# Substitutions in a minibinder against D-alanyl carrier protein

The serine that carries the phosphopantetheine arm of D-alanyl carrier protein lay at one edge of the site examined here. The target was this protein from Streptococcus thermophilus, and the binder was a helical minibinder of 79 residues. All structures and binding changes were computed predictions, not experimental observations.

Target sequence: MDVKAEVIEIIDELFMEDVSDMMDEDLFDAGVLDSMGTVELIVELESRFDIRVPVSEFGRDDWNTANKIVEGVTELRNA

Starting binder sequence: SPEEALQRAVDVLYNEQVEALGYTNLPERVELLIRLAAKQAEFVILDLRRRGELNEKALEAVKERIAGVMKFLVEKKGQ

Here is the predicted structure of the unmutated complex.
Amino acid sequence: MDVKAEVIEIIDELFMEDVSDMMDEDLFDAGVLDSMGTVELIVELESRFDIRVPVSEFGRDDWNTANKIVEGVTELRNA
Amino acid sequence: SPEEALQRAVDVLYNEQVEALGYTNLPERVELLIRLAAKQAEFVILDLRRRGELNEKALEAVKERIAGVMKFLVEKKGQ
Repeated sequence: MDVKAEVIEIIDELFMEDVSDMMDEDLFDAGVLDSMGTVELIVELESRFDIRVPVSEFGRDDWNTANKIVEGVTELRNA
Repeated sequence: SPEEALQRAVDVLYNEQVEALGYTNLPERVELLIRLAAKQAEFVILDLRRRGELNEKALEAVKERIAGVMKFLVEKKGQ
């Protein structure tokens, strides 16, 4: 399973944005993600990767770019 | 107080969406994520008030957004 490819697809499905060329840009500053959108993202990540996202750790700075999301998912899958 | 009135409005909206979508025996994770979404909506309302931007139209937009998020949660995790 290619976590990076899946994360890009999830963001496109939820927010209609192709982030493949902006993997290190802040998604909140870019307008791709907002506070309530993070809940939708958590739900889809948990479903797609069969993981449990600790919601207290899903802070803006920890998950605010596509690459950080990939890293977080990868860590949770290996836990 | 206005803060308490806003909190009660958010709680009413949350309960209306839960009941309208038939969440009577929802998994614990779904309830947690719905509560998180309601908390995020409350923060948006409080922030709008702090900035002097809270009005009837802005409140309705927040209500519409949280209703959409709750429907998404049910569709993805309500099985």

Binder helices 2 and 3 lay across a mostly helical surface, where the nonpolar target residues M36, V39, V43 and V55 were bordered by the charged D34, E40, E44, E46 and R52. Each mutant was made from and compared with the parent, meaning the best design at that point. All substitutions were in the binder, and residues belong to it unless assigned to the target.

(1) The first mutant combined L to M at position 36 with A to M at position 37, in helix 2. Both original residues touched target V39, and L36 also reached target V55. The pair left predicted binding where it was and was not kept. Position 36 added target T38 and I42, position 37 moved to target M36, and F72 lost target L14. The cost of ordering flexible methionines may have cancelled their wider reach.

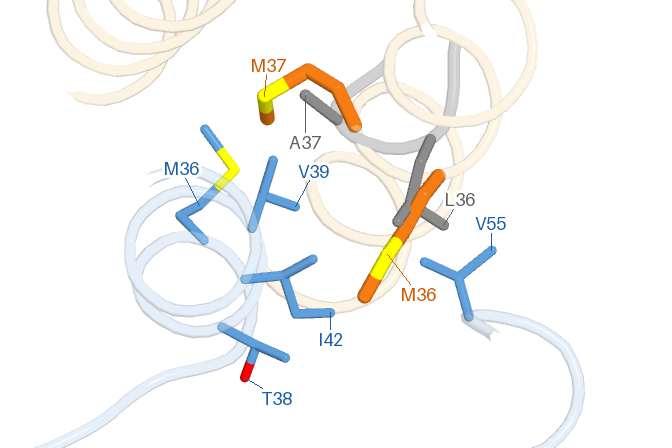
L to M at position 36 and A to M at position 37, with old side chains in gray, new ones in orange, and target M36, T38, V39, I42 and V55 in blue. Here and below, any dashes link polar atoms that lie close in one sampled model; the text goes by what most predictions agree on, which may be fewer bonds.

(2) Q to E at position 7 was paired with K to E at position 77. Q7, in helix 1, had no stable target contact, whereas K77, in helix 3, lay against target V43 and formed a salt bridge with target E46. The change was predicted to hurt binding. E77 put a negative charge beside target E46, so repulsion was the likely cause, although neither substitution was tested alone.

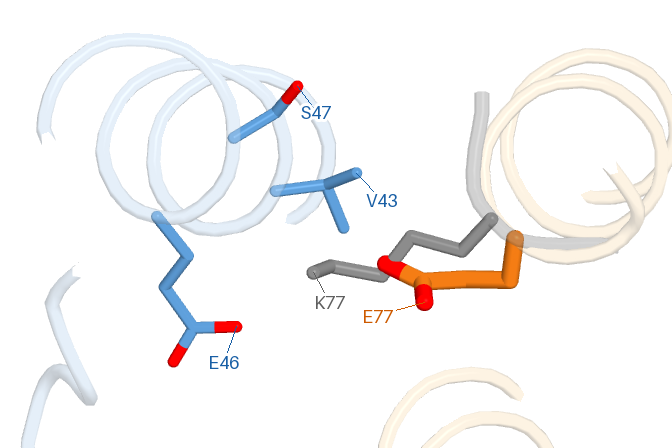
K to E at position 77, with target V43, E46 and S47.

(3) This mutant carried L to E at position 32, in helix 2, and I to M at position 66, in helix 3. L32 had no lasting partner on the target, and I66 touched target M36. The binding outlook was computed to be positive, and the mutant became the parent. E32 formed a salt bridge with the target loop residue R52, while M66 stayed on target M36. The new charge pair was a plausible contributor, but its effect was not separated from that of M66.

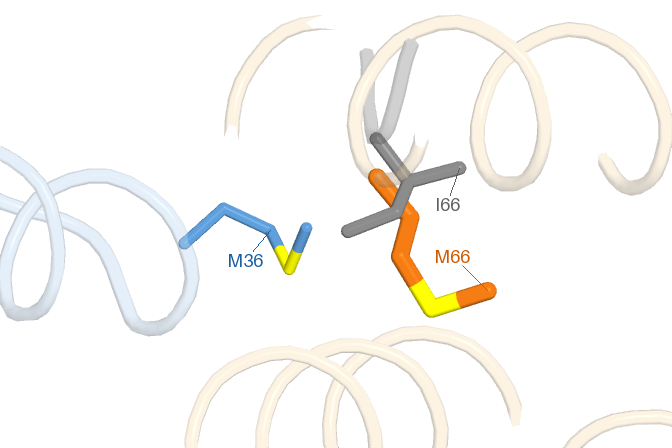
I to M at position 66, with target M36.

(4) A to K at position 41, in helix 2, accompanied K to I at position 77. A41 rested on target M36, and K77 paired with target E46. These substitutions shifted predicted binding very unfavorably. The binder could not be placed reliably, so no contacts were available to explain the result. Crowding a charge against methionine and removing a salt bridge could both have contributed.

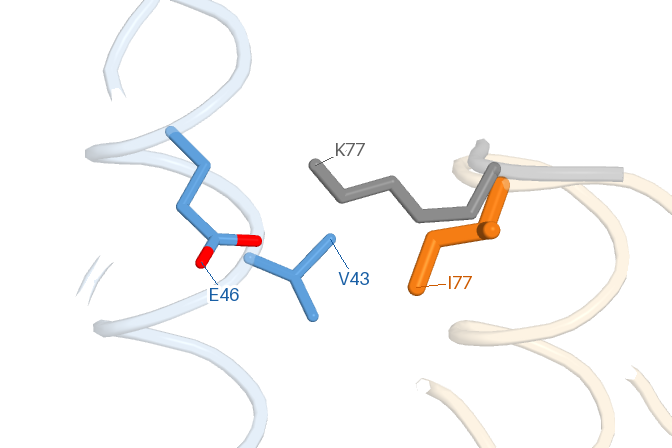
K to I at position 77, with target V43 and E46.

(5) L to F at position 36 was combined with A to L at position 37. L36 touched target V39 and V55, and A37 touched target V39. The change was predicted to help binding, and both substitutions were carried forward. F36 added target I42 and L37 added target M36, from which A41, M66 and V69 withdrew. Together, these larger side chains probably filled the nonpolar surface with less flexibility than the methionines of mutant 1.

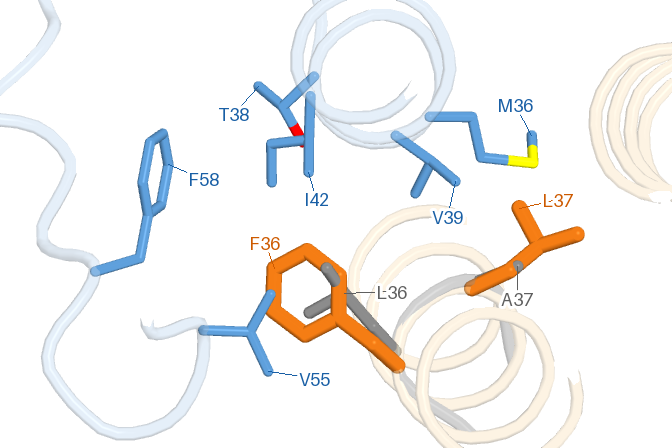
L to F at position 36 and A to L at position 37, with target M36, T38, V39, I42, V55 and F58.

(6) Q to M at position 40, in helix 2, came with F to R at position 72, in helix 3. Q40 contacted target S35 and M36, and F72 lay across target L14, E40 and V43. The modelled binding outlook was negative. M40 added target V39, while R72 formed a salt bridge with target E40 but gave up target L14 and V43. The lost aromatic packing may have outweighed both gains.

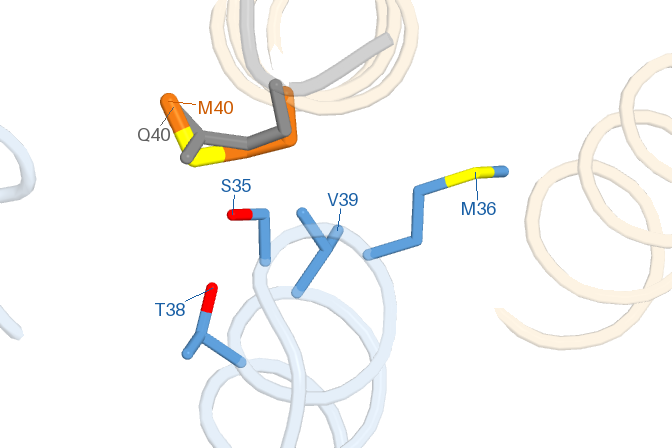
Q to M at position 40, with target S35, M36, T38 and V39.

(7) The substitutions were L to W at position 37 and L to M at position 73. L37 touched target M36 and V39, and L73, in helix 3, touched target V43. Placed in the parent, they shifted predicted binding unfavorably. Both positions kept their partners, and the changes elsewhere, including E32 leaving target V55, gave no clear explanation.

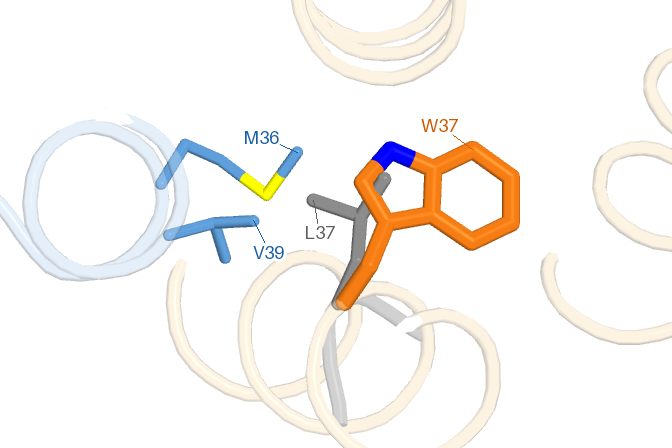
L to W at position 37, with target M36 and V39.

(8) F to R at position 72 was tested alone, replacing the ring that covered target L14, E40 and V43. It hurt computed binding. R72 retained only target E40, now through a salt bridge, and K77 lost its packing against target E46. The charge pair appeared to be a poor exchange for a broad nonpolar contact.

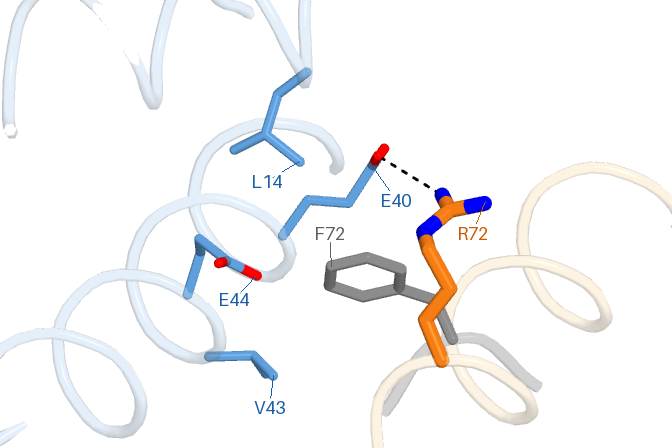
F to R at position 72, with target L14, E40, V43 and E44.

(9) E to A at position 32 was paired with K to Q at position 77. E32 bridged to target R52 and touched target V55, and K77 bridged to target E46. The predicted outlook for binding was negative. A32 made no stable contact, and Q77 only grazed target V43. Removing both salt bridges probably cost more than was recovered by new packing elsewhere, such as F36 on target W63.

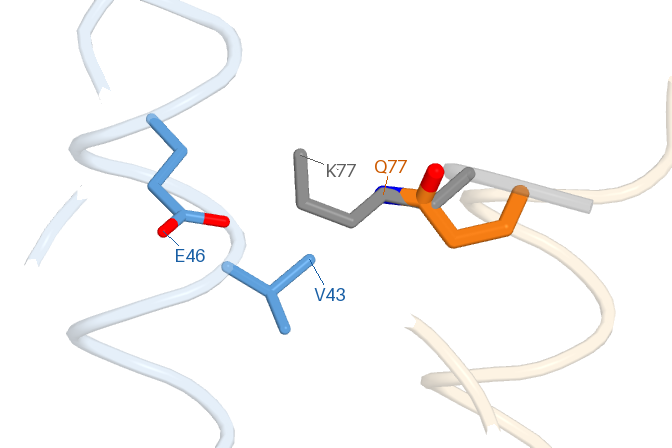
K to Q at position 77, with target V43 and E46.

(10) V to I at position 69 was combined with F to R at position 72, one turn along helix 3. V69 touched target V39 and E40, and F72 touched target L14, E40 and V43. Predicted binding stayed about where it was, and the parent was retained. I69 added target M36, while R72 only skimmed the surface. Comparison with mutant 8 suggested that I69 offset the cost of arginine, perhaps through its extra packing.

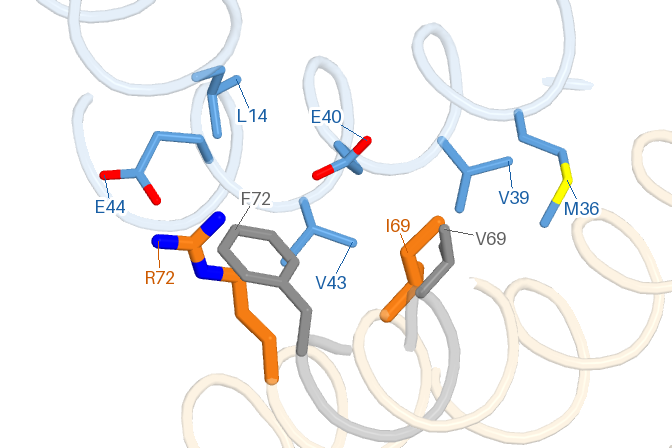
V to I at position 69 and F to R at position 72, with target L14, M36, V39, E40, V43 and E44.

(11) This mutant carried V to I at position 12 and L to I at position 73. V12, in helix 1, had no persistent target contact, and L73 touched target V43. The change was predicted to help binding slightly, and the mutant became the parent. I73 moved onto target V39, while I12 remained outside the interface. Either a better fit at position 73 or better packing within the binder could have been responsible.

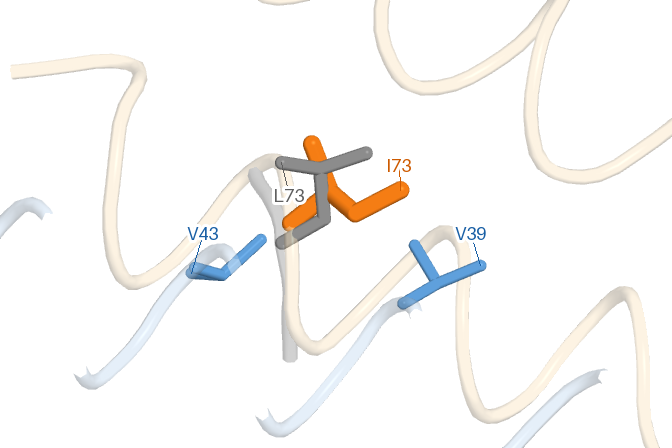
L to I at position 73, with target V39 and V43.

(12) A to E at position 41 accompanied V to T at position 44, in helix 2. Both original residues lightly brushed target M36, and V44 also brushed target S35. The computed binding outlook was slightly negative. The new contacts were equally marginal, and F36 lost target I42. More polar side chains may have been less suitable neighbors for the target methionine.

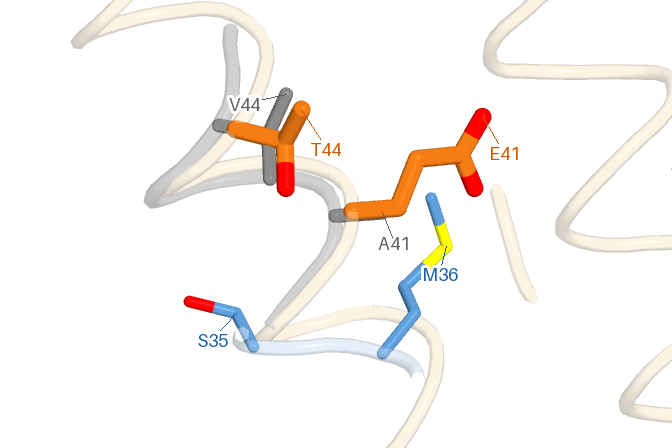
A to E at position 41 and V to T at position 44, with target S35 and M36.

(13) F to R at position 72 was made in the updated parent, where F72 still touched target L14, E40 and V43. It shifted predicted binding unfavorably. R72 kept only a salt bridge with target E40, and I73 lost target V39. As in mutant 8, reduced nonpolar packing was the likely cause.

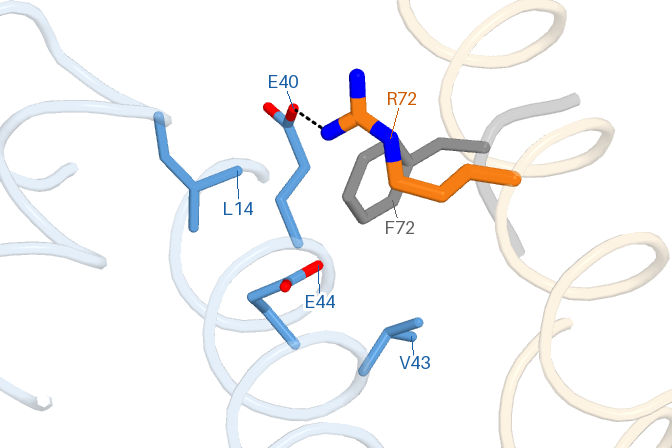
F to R at position 72, with target L14, E40, V43 and E44.

(14) V to I at position 69 was tested alone, enlarging a residue that touched target V39 and E40. The change was neutral for modelled binding and was not kept. I69 reached target M36, but L37 lost that contact and R65 lost its salt bridge with target E40. Gains and losses apparently balanced when F72 was present.

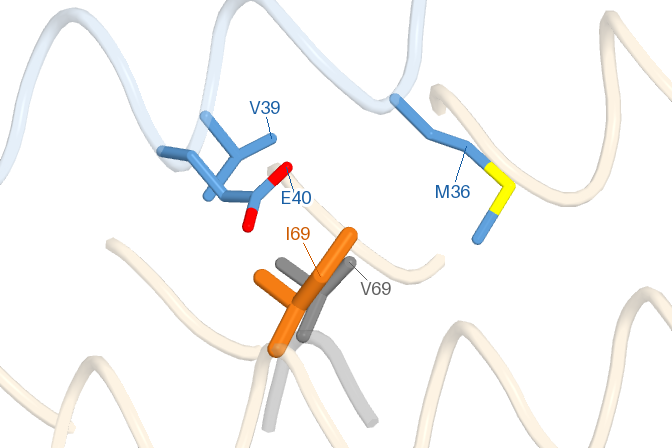
V to I at position 69, with target M36, V39 and E40.

(15) R to Y at position 29, in helix 2, was paired with K to Y at position 77. Both original residues formed salt bridges with target E46. R29 also hydrogen-bonded to the backbone of target V53 and lay against target R52 despite their like charges. The binding outlook was predicted to be negative. Y29 kept only the packing on target R52, Y77 touched target V43 and hydrogen-bonded to target E46, and E32 lost its salt bridge. Dismantling much of this polar network probably accounted for the decline.

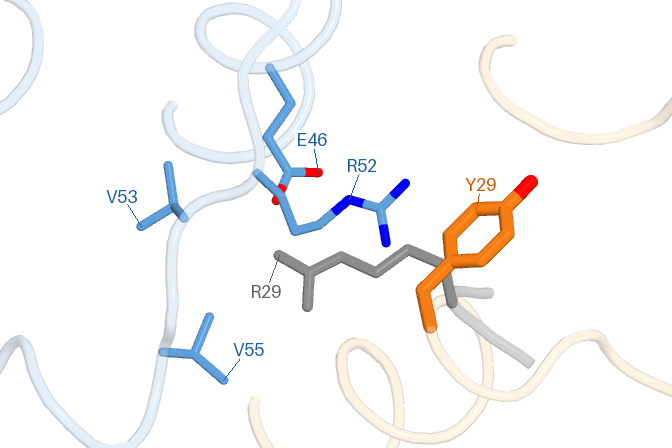
R to Y at position 29, with target E46, R52, V53 and V55.

(16) K to Y at position 77 was made alone, replacing the lysine paired with target E46. It left predicted binding about unchanged, and the parent was retained. Y77 lay against target V43 and E46 and hydrogen-bonded to the latter, which may have compensated for the salt bridges lost here and between E32 and target R52. This implicated the replacement of R29 in the decline of mutant 15.

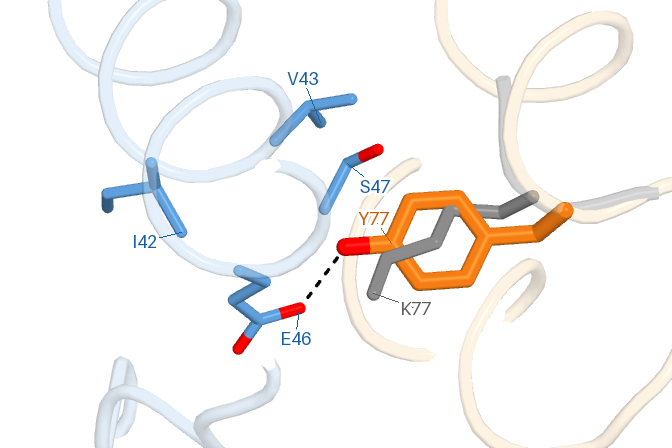
K to Y at position 77, with target I42, V43, E46 and S47.

(17) L to I at position 33 was combined with V to L at position 69. L33, in helix 2, made glancing contact with target V39, I42, V43, E46 and V55, and V69 touched target V39 and E40. The change was predicted to be neutral for binding and was not kept. I33 settled on target V43, and L69 exchanged target V39 for target M36. Losses elsewhere, including the bridge from R65 to target E40, may have cancelled any gain.

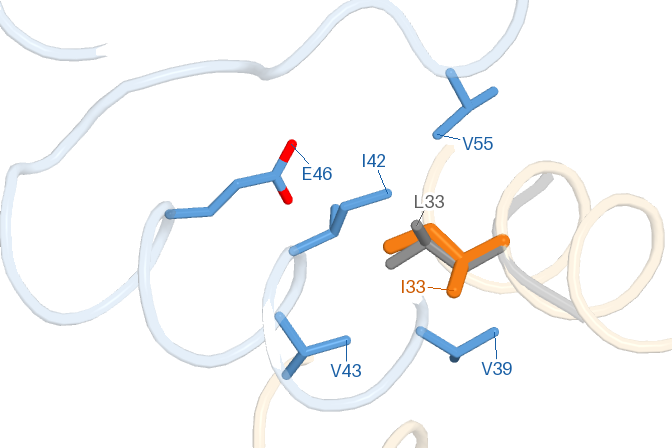
L to I at position 33, with target V39, I42, V43, E46 and V55.

(18) E to I at position 42 replaced a helix 2 residue with no stable target contact. The computed binding outlook was positive, and the substitution was kept. I42 made no stable contact either, so the interface did not explain the gain. Isoleucine may have supported the binder's own fold better than glutamate.

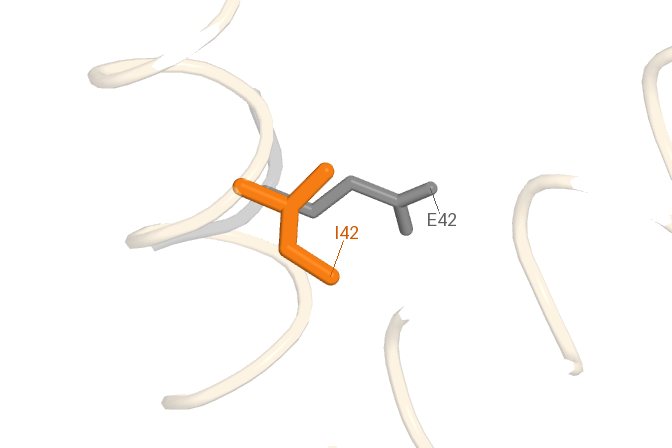
E to I at position 42, with no target residue near enough to be shown.

Mutant 18 was the best design overall. Its modelled interface was confident, and its predicted binding ranked far above that of the starting binder, from which it differed by I12, E32, F36, L37, I42, M66 and I73.

Final binder sequence: SPEEALQRAVDILYNEQVEALGYTNLPERVEELIRFLAKQAIFVILDLRRRGELNEKALEAVKERMAGVMKFIVEKKGQ

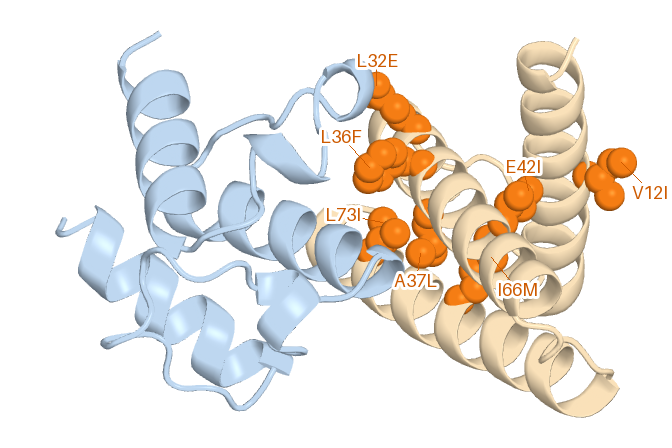
The final complex, with the target in pale blue, the binder in pale orange, and side chains that differ from the start as orange spheres.

The predictions favored a nonpolar center on helices 2 and 3. Phenylalanine at position 36 and leucine at position 37 together covered target M36, V39, I42 and V55. Branched aliphatic residues at positions 69 and 73 met target V39, and an aromatic ring at position 72 spanned target L14, E40 and V43. At the edge, Q40 lay against target S35 and M36.

Around this center, the predictions favored complementary polar groups: arginine at position 29 for target E46 and the backbone of target V53, glutamate at position 32 near target R52, and lysine or a hydrogen-bonding tyrosine at position 77. R65 paired with target D34 and E40, and K76 with target E44, although neither was varied. Arginine at position 72 was disfavored unless accompanied by I69. On the less direct evidence of double mutants, the predictions also favored avoiding charge at position 41, tryptophan at position 37 together with methionine at position 73, and an acid at position 77 facing target E46.